Minibinder mutants against bacterial serine acetyltransferase

The target is bacterial serine acetyltransferase.

Target sequence: MFKELKENINNIMKLDPAAKTFLEVLILYPSVHSILFYKVSHKLYKNKYYFLARLLSQISRFFTGIEIHPGAKIGKRLFIDHGMGVVIGETAEIGDDVTIYHEVTLGGTGKDTGKRHPTIKNGVIIGAGAKILGPITLGENVKVGANTVVLKDVPANSTIVGKNGEIIEKK

Starting binder: DEDEALLDGEDSDEDLVKFVLMLPDLYLFAASGGIDEEAAEALVDRYVKMGFSREFARRAVEVVRNR

Folding the sequences together gives this model.
């Protein structure tokens, strides 16, 4: 537990130049807090205490701005940068060394009851505001551009971006 | 690195729960502005009562005050 926590914090310090000290990251970063809450809520979920698991997840969201469903499967060294407005659904799977920026959604589409949320492989980076929807897979080291909507599998080591804004000139 | 040593100890569910339980009060202290010395001292004492070392509790509260 504390080994994984230390690794998570040290990873954040490597990735975020604003991070000054280990204690600063532990005490101030919503990324770390949301993972601490999730570790408890996930254990409750695995032991079938579904109401308490969901309640703790909602308390976590209230304080951190980050919503992680207790059923999600999250690997090591997840960094949720800024964090506000991130949503991670019940059947989402996240590998190791993933970075997710604020306002990213790992969400479901349709009315399926089983695996209906994305699988995010190791090393993926998901830009702010991206919407990754459905039981799709982002391969290892995929990069997703900001505000991109992703509805299909993305091969490893690829980059997917949405269309840039269009400049409307005066008539 | 030196701050990392403040987490030295056995990994346990009890320690995990203790850390999770400290967070709501920490957020509430931050939301109040984090400048009231009496509130800061009260929070330190509460964390010590929960089983945190006084050094860790003081350092954690100080981080919020200096943010």
């Amino acid at each position: 537990m504390f080994k994984e926590l230390k690794e998570n914090i040290n990873n954040i310090m490597k990735l975020d130049p604003a991070a000054k000290t280990f204690l600063e990251v532990l005490i101030l970063y919503p990324s770390v807090h949301s993972i601490l809450f999730y570790k408890v809520s996930h254990k409750l979920y695995k032991n079938k205490y579904y109401f308490l698991a969901r309640l703790l997840s909602q308390i976590s969201r209230f304080f951190t701005g980050i919503e992680i469903h207790p059923g999600a499967k999250i690997g090591k060294r997840l960094f949720i940068d800024h964090g506000m407005g991130v949503v991670i659904g019940e059947t989402a799977e996240i590998g190791d060394d993933v970075t997710i920026y604020h306002e990213v959604t790992l969400g479901g589409t349709g009315k399926d009851t089983g695996k209906r949320h994305p699988t995010i492989k190791n090393g993926v980076i998901i830009g702010a505001g991206a919407k990754i929807l459905g039981p799709i897979t982002l391969g290892e080291n995929v990069k997703v551009g900001a505000n991109t909507v992703v509805l299909k599998d993305v091969p490893a080591n690829s980059t997917i971006v949405g269309k840039n804004g269009e400049i409307i000139e005066k008539k | 690195d030196e701050d990392e040593a403040l987490l030295d100890g056995e990994d346990s569910d009890e320690d995990l729960v203790k850390f999770v339980l400290m967070l709501p009060d920490l957020y509430l202290f931050a939301a109040s502005g984090g400048i009231d010395e009496e509130a800061a001292e009260a929070l330190v004492d509460r964390y010590v009562k929960m089983g945190f070392s006084r050094e860790f509790a003081r350092r954690a509260v100080e981080v919020v005050r200096n943010r």

All structures and binding effects described here are computed, not measured.

Scoring of E10M with F19L places the mutant above the starting design in predicted binding. In the binder's first loop, Met10 packs against target Phe2, which Glu10 only grazed. On helix 2, Leu19 keeps the old phenylalanine's contact with target Phe2 and adds target Leu36. A better nonpolar fit around Phe2 may explain the gain, though neither mutation is tested alone. Both carry forward, and this mutant becomes the baseline.

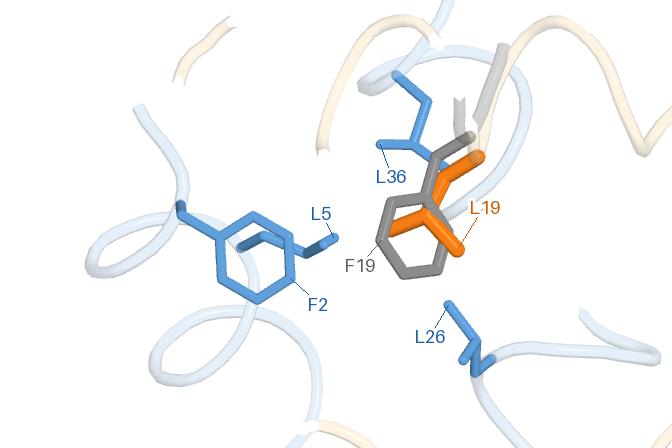
F19L beside target Phe2, Leu5, Leu26 and Leu36, with the old side chain gray, the new one orange and target residues blue. Here and below, any dashes link polar atoms that lie close in one sampled model; the description keeps to bonds found in a majority of the models.

S12Y with R67T is worth a look, because it is predicted to impair binding. Binder loop position 12 only brushes target Phe2 as either serine or tyrosine, and Thr67 rests on target Leu28 as Arg67 did. Elsewhere, binder Asp3 loses a hydrogen bond to target Thr21, and binder Leu16 trades target Leu36 for Val40. The mutated residues' own contacts do not explain the drop, and the baseline stays.

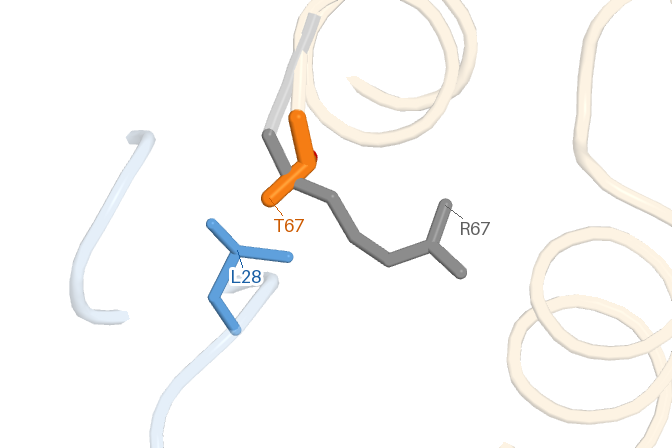
R67T next to target Leu28.

When it comes to D11V with L23H, predicted binding gets far worse, and the mutant cannot be placed reliably on the target. In the baseline, binder Asp11 hardly reaches target Phe2, while binder Leu23, on helix 2, sits against target His33 and Phe37. A polar histidine in that largely nonpolar patch is the likelier cause. Neither mutation is kept.

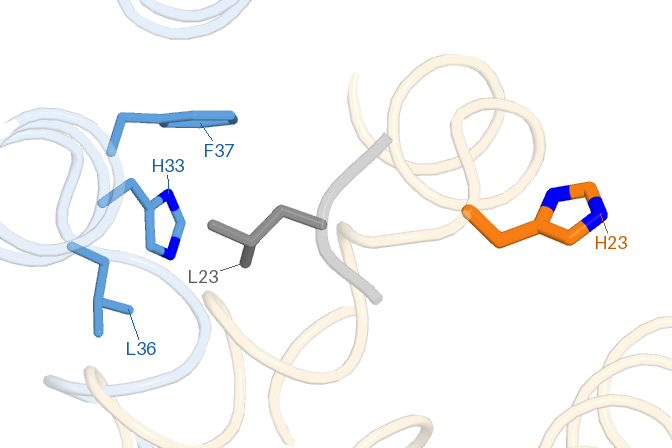
L23H laid onto the earlier design's pose, with target His33, Leu36 and Phe37.

Relative to the baseline, D3E, K18R and E41R together make a better predicted binder. On helix 1, Asp3 hydrogen-bonded to target Thr21 and touched target Leu23. The longer Glu3 bonds to the backbone of target Phe22 and Leu23 and packs against both, at the start of a helix, where free amide groups generally suit a carboxylate. Binder positions 18 and 41 make no lasting contact before or after, but they shift the net charge, so the credit cannot go to Glu3 alone. All three mutations enter the baseline.

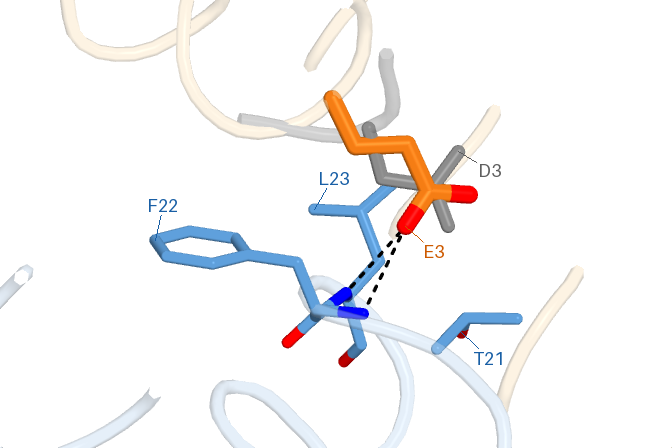
D3E with target Thr21, Phe22 and Leu23.

The prediction for E3D with R59K places it level with the baseline. Binder Asp3 gives up the backbone hydrogen bonds and touches only target Leu23, but binder Asp1 now bonds to the backbone of target Phe22, which may compensate. On helix 4, Lys59 lies against target Leu23 as the arginine did. The baseline is unchanged.

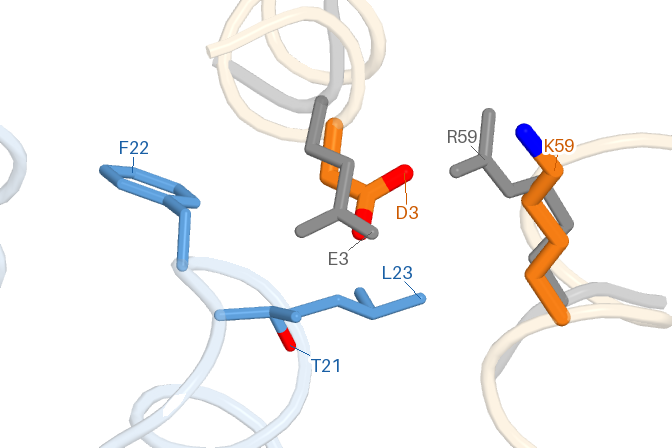
E3D and R59K near target Thr21, Phe22 and Leu23.

The combination of L23I, V44T and R59K is of interest because it leaves modelled binding about where it is. Binder Ile23 retains target His33 and Phe37 and adds Leu36, suggesting that this patch accepts either aliphatic shape. Binder position 44, on helix 3, has no persistent contact, and Lys59 again meets target Leu23. None is adopted.

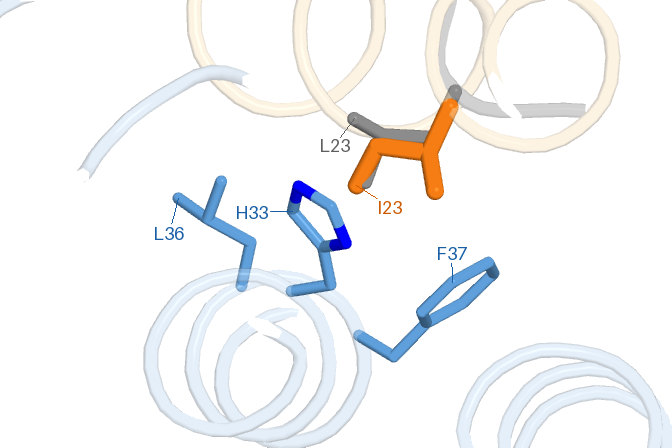
L23I against target His33, Leu36 and Phe37.

With E3D, L23I and K49R, expected binding stays about the same. Binder Asp3 still packs against target Phe22 and Leu23 but lacks the backbone bonds, so those bonds appear dispensable here. Binder Ile23 again adds target Leu36 and binder Pro24 picks up target Phe37, possibly offsetting a loss. Binder position 49 stays out of steady contact, and the baseline stands.

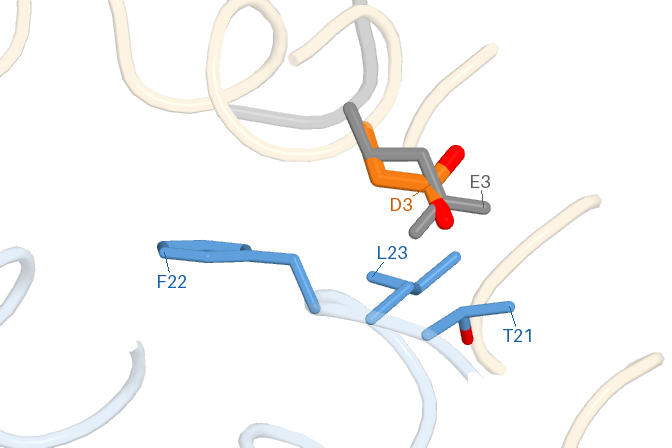
E3D beside target Thr21, Phe22 and Leu23.

Compared with the baseline, E4R, V63K and V64G make a far poorer predicted binder. Binder Arg4 preserves the glutamate's contacts with target Asn10 and Phe22, but the nearby salt bridge from binder Asp8 to target Lys6 disappears. On helix 4, Val63 packed against target Leu23, Ile27 and Leu28, and Lys63 loses the last of these. Binder position 64 is marginal either way. Charge on a nonpolar patch, a helix loosened by glycine and repulsion near target Lys6 could each contribute. The mutant is dropped.

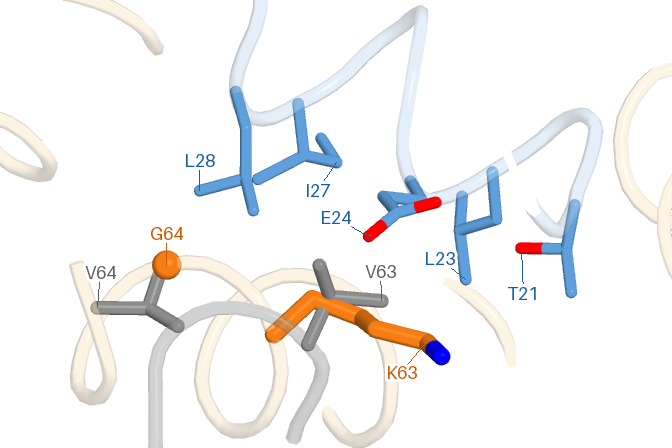
V63K and V64G with target residues including Leu23, Ile27 and Leu28.

Scoring of E4I, D8N and D11S puts predicted binding below the baseline. On helix 1, Ile4 packs against target Lys6 and Phe22 but cannot make the glutamate's hydrogen bond to target Asn10. In the binder loop, neutral Asn8 loses the salt bridge to target Lys6, while position 11 remains peripheral. The lost polar interactions plausibly outweigh the new packing, and nothing carries forward.

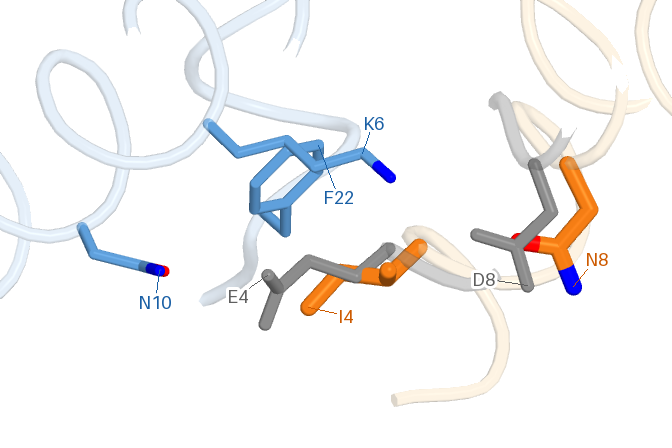
E4I and D8N facing target Lys6, Asn10 and Phe22.

The mutant carrying E3R, L23H and A60Y merits a look, because it is predicted to impair binding severely. No dependable bound structure emerges, so only the old contacts offer clues. Binder Glu3 met the backbone of target Phe22 and Leu23, an unfavorable place for a positive charge, and little Ala60 sat against target Ile27, where tyrosine may not fit. Histidine at binder position 23 again accompanies the loss of a clear pose. The baseline is retained.

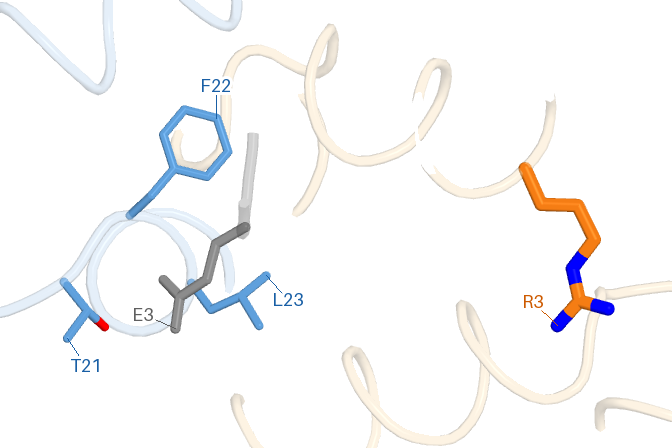
E3R laid onto the earlier design's pose, near target Thr21, Phe22 and Leu23.

As for D13E, L19A and Y27M, computed binding gets much worse, again without a trustworthy pose. All three lie on binder helix 2, where Asp13 formed a salt bridge with target Lys43, Leu19 covered target Phe2 and Leu36, and Tyr27 hydrogen-bonded to target His33 while packing against it and Phe63. Alanine removes nonpolar bulk and methionine lacks the ring and hydroxyl, so the helix probably loses several supports at once. These mutations are discarded.

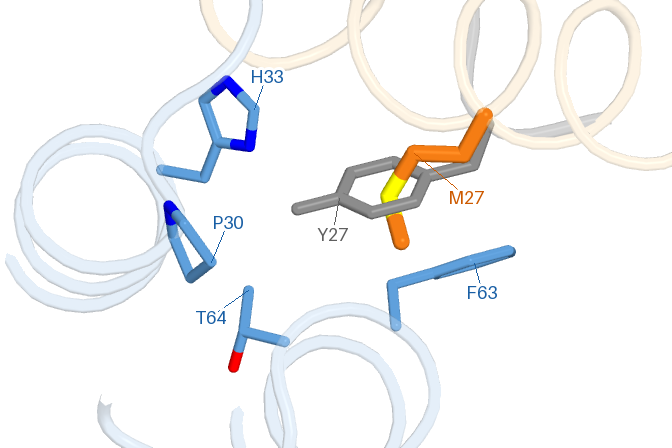
Y27M laid onto the earlier design's pose, with target Pro30, His33, Phe63 and Thr64.

Relative to the baseline, L23I with P24M gives a roughly equivalent predicted binder. Binder Ile23 now contacts only target His33, while Met24 keeps the proline's contact with target Phe63 and takes over Phe37. Binder Leu28 also reaches target Phe63. The aromatic patch stays covered, which may be why little changes, and the baseline remains.

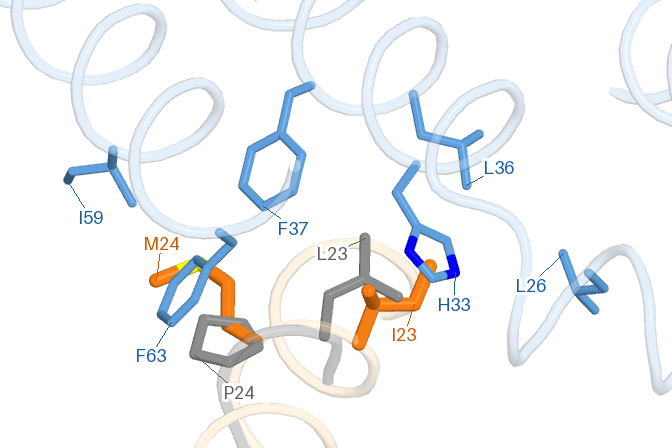
L23I and P24M among target residues including His33, Phe37 and Phe63.

The calculation for E3R, L26F and A60L places binding far below the baseline. Binder Arg3 loses the backbone bonds and merely skims target Phe22. The bulkier binder residues Phe26 and Leu60 both keep target Ile27, and Phe26 adds target His33. However, binder Phe56 and Arg59 come away from target Leu23, and binder Leu7 swaps target Leu26 for Leu5. Crowding around target Ile27, the charge reversal or both may be responsible. The mutant is set aside.

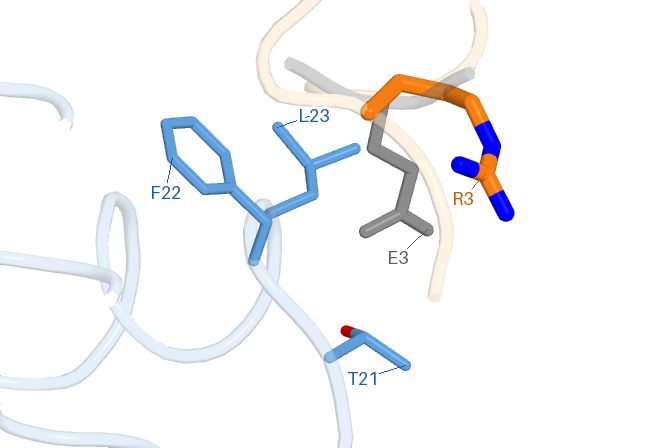
E3R with target Thr21, Phe22 and Leu23.

E3D with R59V is worth noting, because it weakens predicted binding. Binder Asp3 hydrogen-bonds to target Thr21 and the backbone of Leu23. Binder Val59 still touches target Leu23, but binder Val63 no longer does, and binder Leu16 moves from target Lys39 and Val40 to Leu36. Since E3D appears in two neutral mutants, suspicion falls on the short, branched valine, which suits a helix less well than arginine or lysine. Neither is retained.

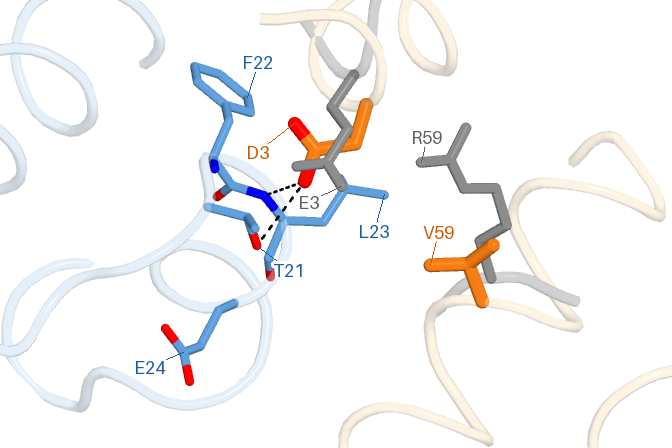
E3D and R59V beside target Thr21, Phe22, Leu23 and Glu24.

When it comes to L16M with L19S, modelled binding gets worse. On helix 2, Met16 keeps target Met1 and Phe2 but exchanges Lys39 and Val40 for Leu36. Binder Ser19 scarcely reaches target Phe2 and loses Leu36. A small polar residue probably covers this nonpolar surface poorly, although the two effects are not separated. The baseline holds.

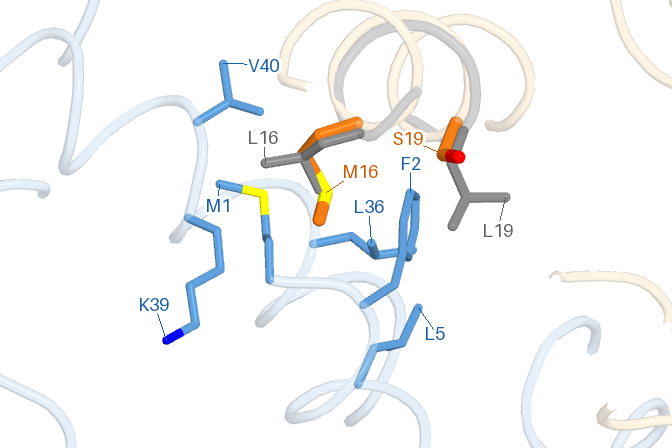
L16M and L19S with target Met1, Phe2, Leu5, Leu36, Lys39 and Val40.

Against the baseline, E3Q with Y27M yields a poorer predicted binder. Binder Gln3 keeps the glutamate's contacts and adds a hydrogen bond to target Thr21. Binder Met27 packs against target Ile27, Leu28 and His33, but loses the tyrosine's hydrogen bond to His33 and its contact with target Phe63. Binder Leu23, Arg59 and Ala60 also shed contacts. This points toward the missing tyrosine, though the lost charge at position 3 may matter too. Both mutations are left behind.

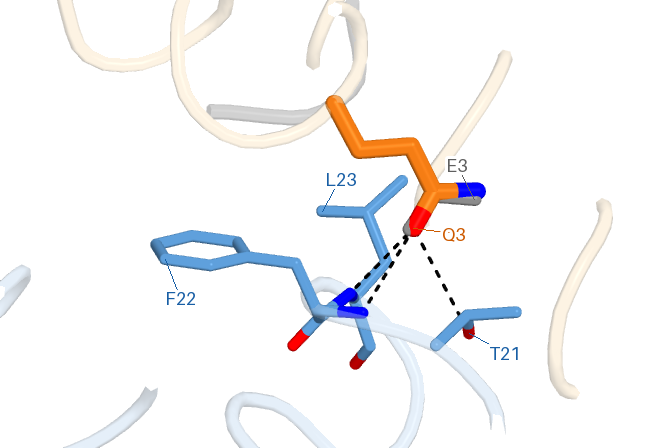
E3Q near target Thr21, Phe22 and Leu23.

Scoring of L23I, P24M and R67Q puts expected binding level with the baseline. As before, binder Ile23 contacts target His33 and binder Met24 spans target Phe37 and Phe63. Gln67, at the binder's end, rests on target Leu28 as arginine did. The result matches L23I with P24M alone, so the arginine's charge seems unnecessary. The baseline is not replaced.

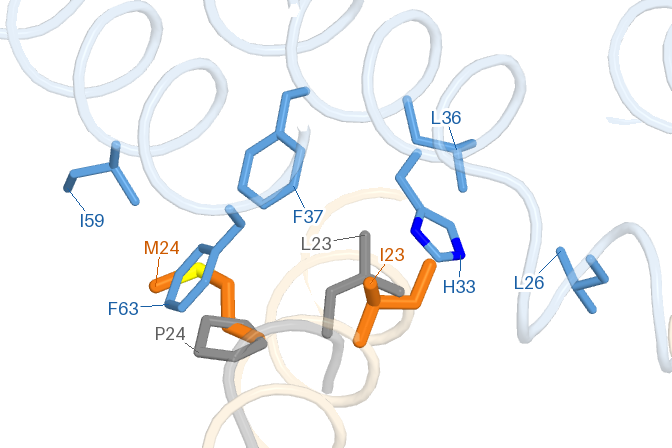
L23I and P24M facing target residues including His33, Leu36, Phe37 and Phe63.

The set E4Q, S12G and P24D deserves attention, because it sharply impairs predicted binding. Binder Gln4 maintains the contacts with target Asn10 and Phe22, and position 12 stays at the fringe. Binder Asp24 lies against target Phe37 as well as Phe63, while binder Leu23 loses Phe37. Burying a carboxylate against aromatic rings is the likeliest cost, though glycine may also loosen the loop. The set is not kept.

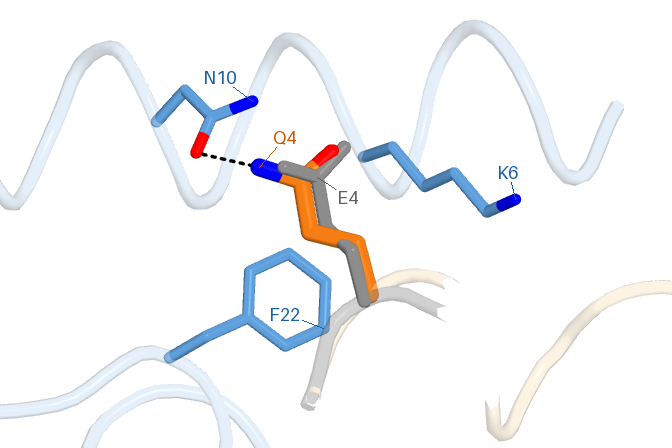
E4Q with target Lys6, Asn10 and Phe22.

With E4Y, M10I and D13W, computed binding gets worse. Binder Tyr4 packs against target Lys6 and Phe22 but drops the hydrogen bond to Asn10. Binder Trp13 lies on target Val40 and Lys43 in place of the salt bridge, and Ile10 keeps target Phe2. Binder Arg59 also loses target Leu23. Aromatic bulk seems a poor substitute for these polar pairings, and the baseline stays.

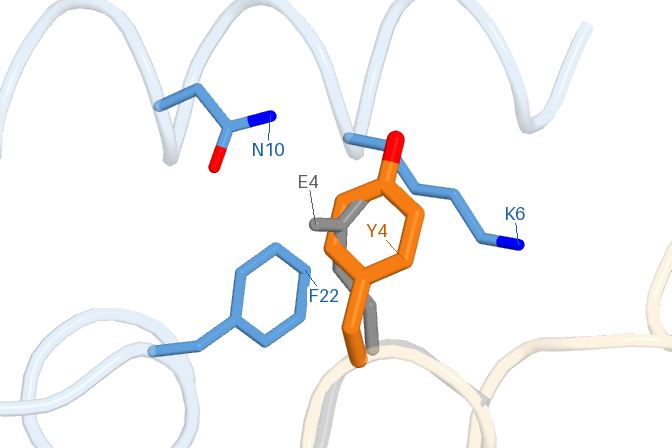
E4Y beside target Lys6, Asn10 and Phe22.

The best design overall carries D3E, E10M, K18R, F19L and E41R. It is predicted to bind better than the start, and its interface is modelled with confidence.

Final binder: DEEEALLDGMDSDEDLVRLVLMLPDLYLFAASGGIDEEAARALVDRYVKMGFSREFARRAVEVVRNR

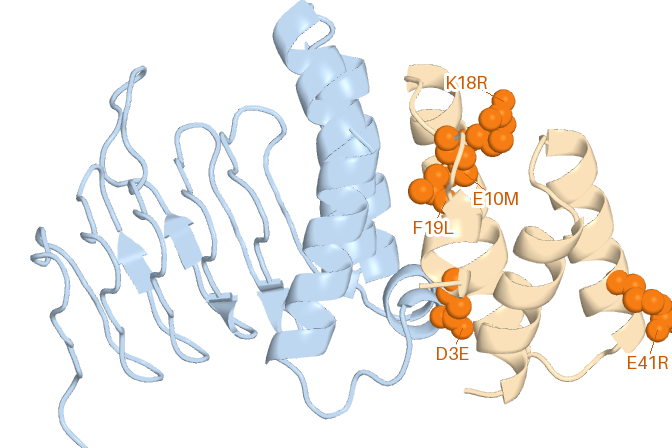
The whole final complex, with the target pale blue, the binder pale orange and side chains that differ from the start as orange spheres.

The predictions favor a nonpolar binding face with polar contacts at its edges, though each preference is inferred from combined mutations. Binder Met10, Leu16 and Leu19 gather around target Phe2, and mutants with alanine or serine at 19 fare worse. Binder positions 20, 23 and 24 cover target His33, Leu36, Phe37 and Phe63, with valine at 20, leucine or isoleucine at 23 and proline or methionine at 24. Tyrosine is favored at 27, where it both packs and hydrogen-bonds to target His33. Binder Leu26, Ala60 and Val63 meet target Ile27 with modest nonpolar side chains, and position 59 takes arginine or lysine against target Leu23.

At the edges, the predictions favor glutamate or aspartate at binder position 3, a hydrogen-bond partner for target Asn10 at 4, and acids at 8 and 13 facing target Lys6 and Lys43. They argue against arginine at binder position 3, histidine at 23, charge at 24 or 63, extra bulk at 26 and 60, and trading the edge salt bridges for more packing.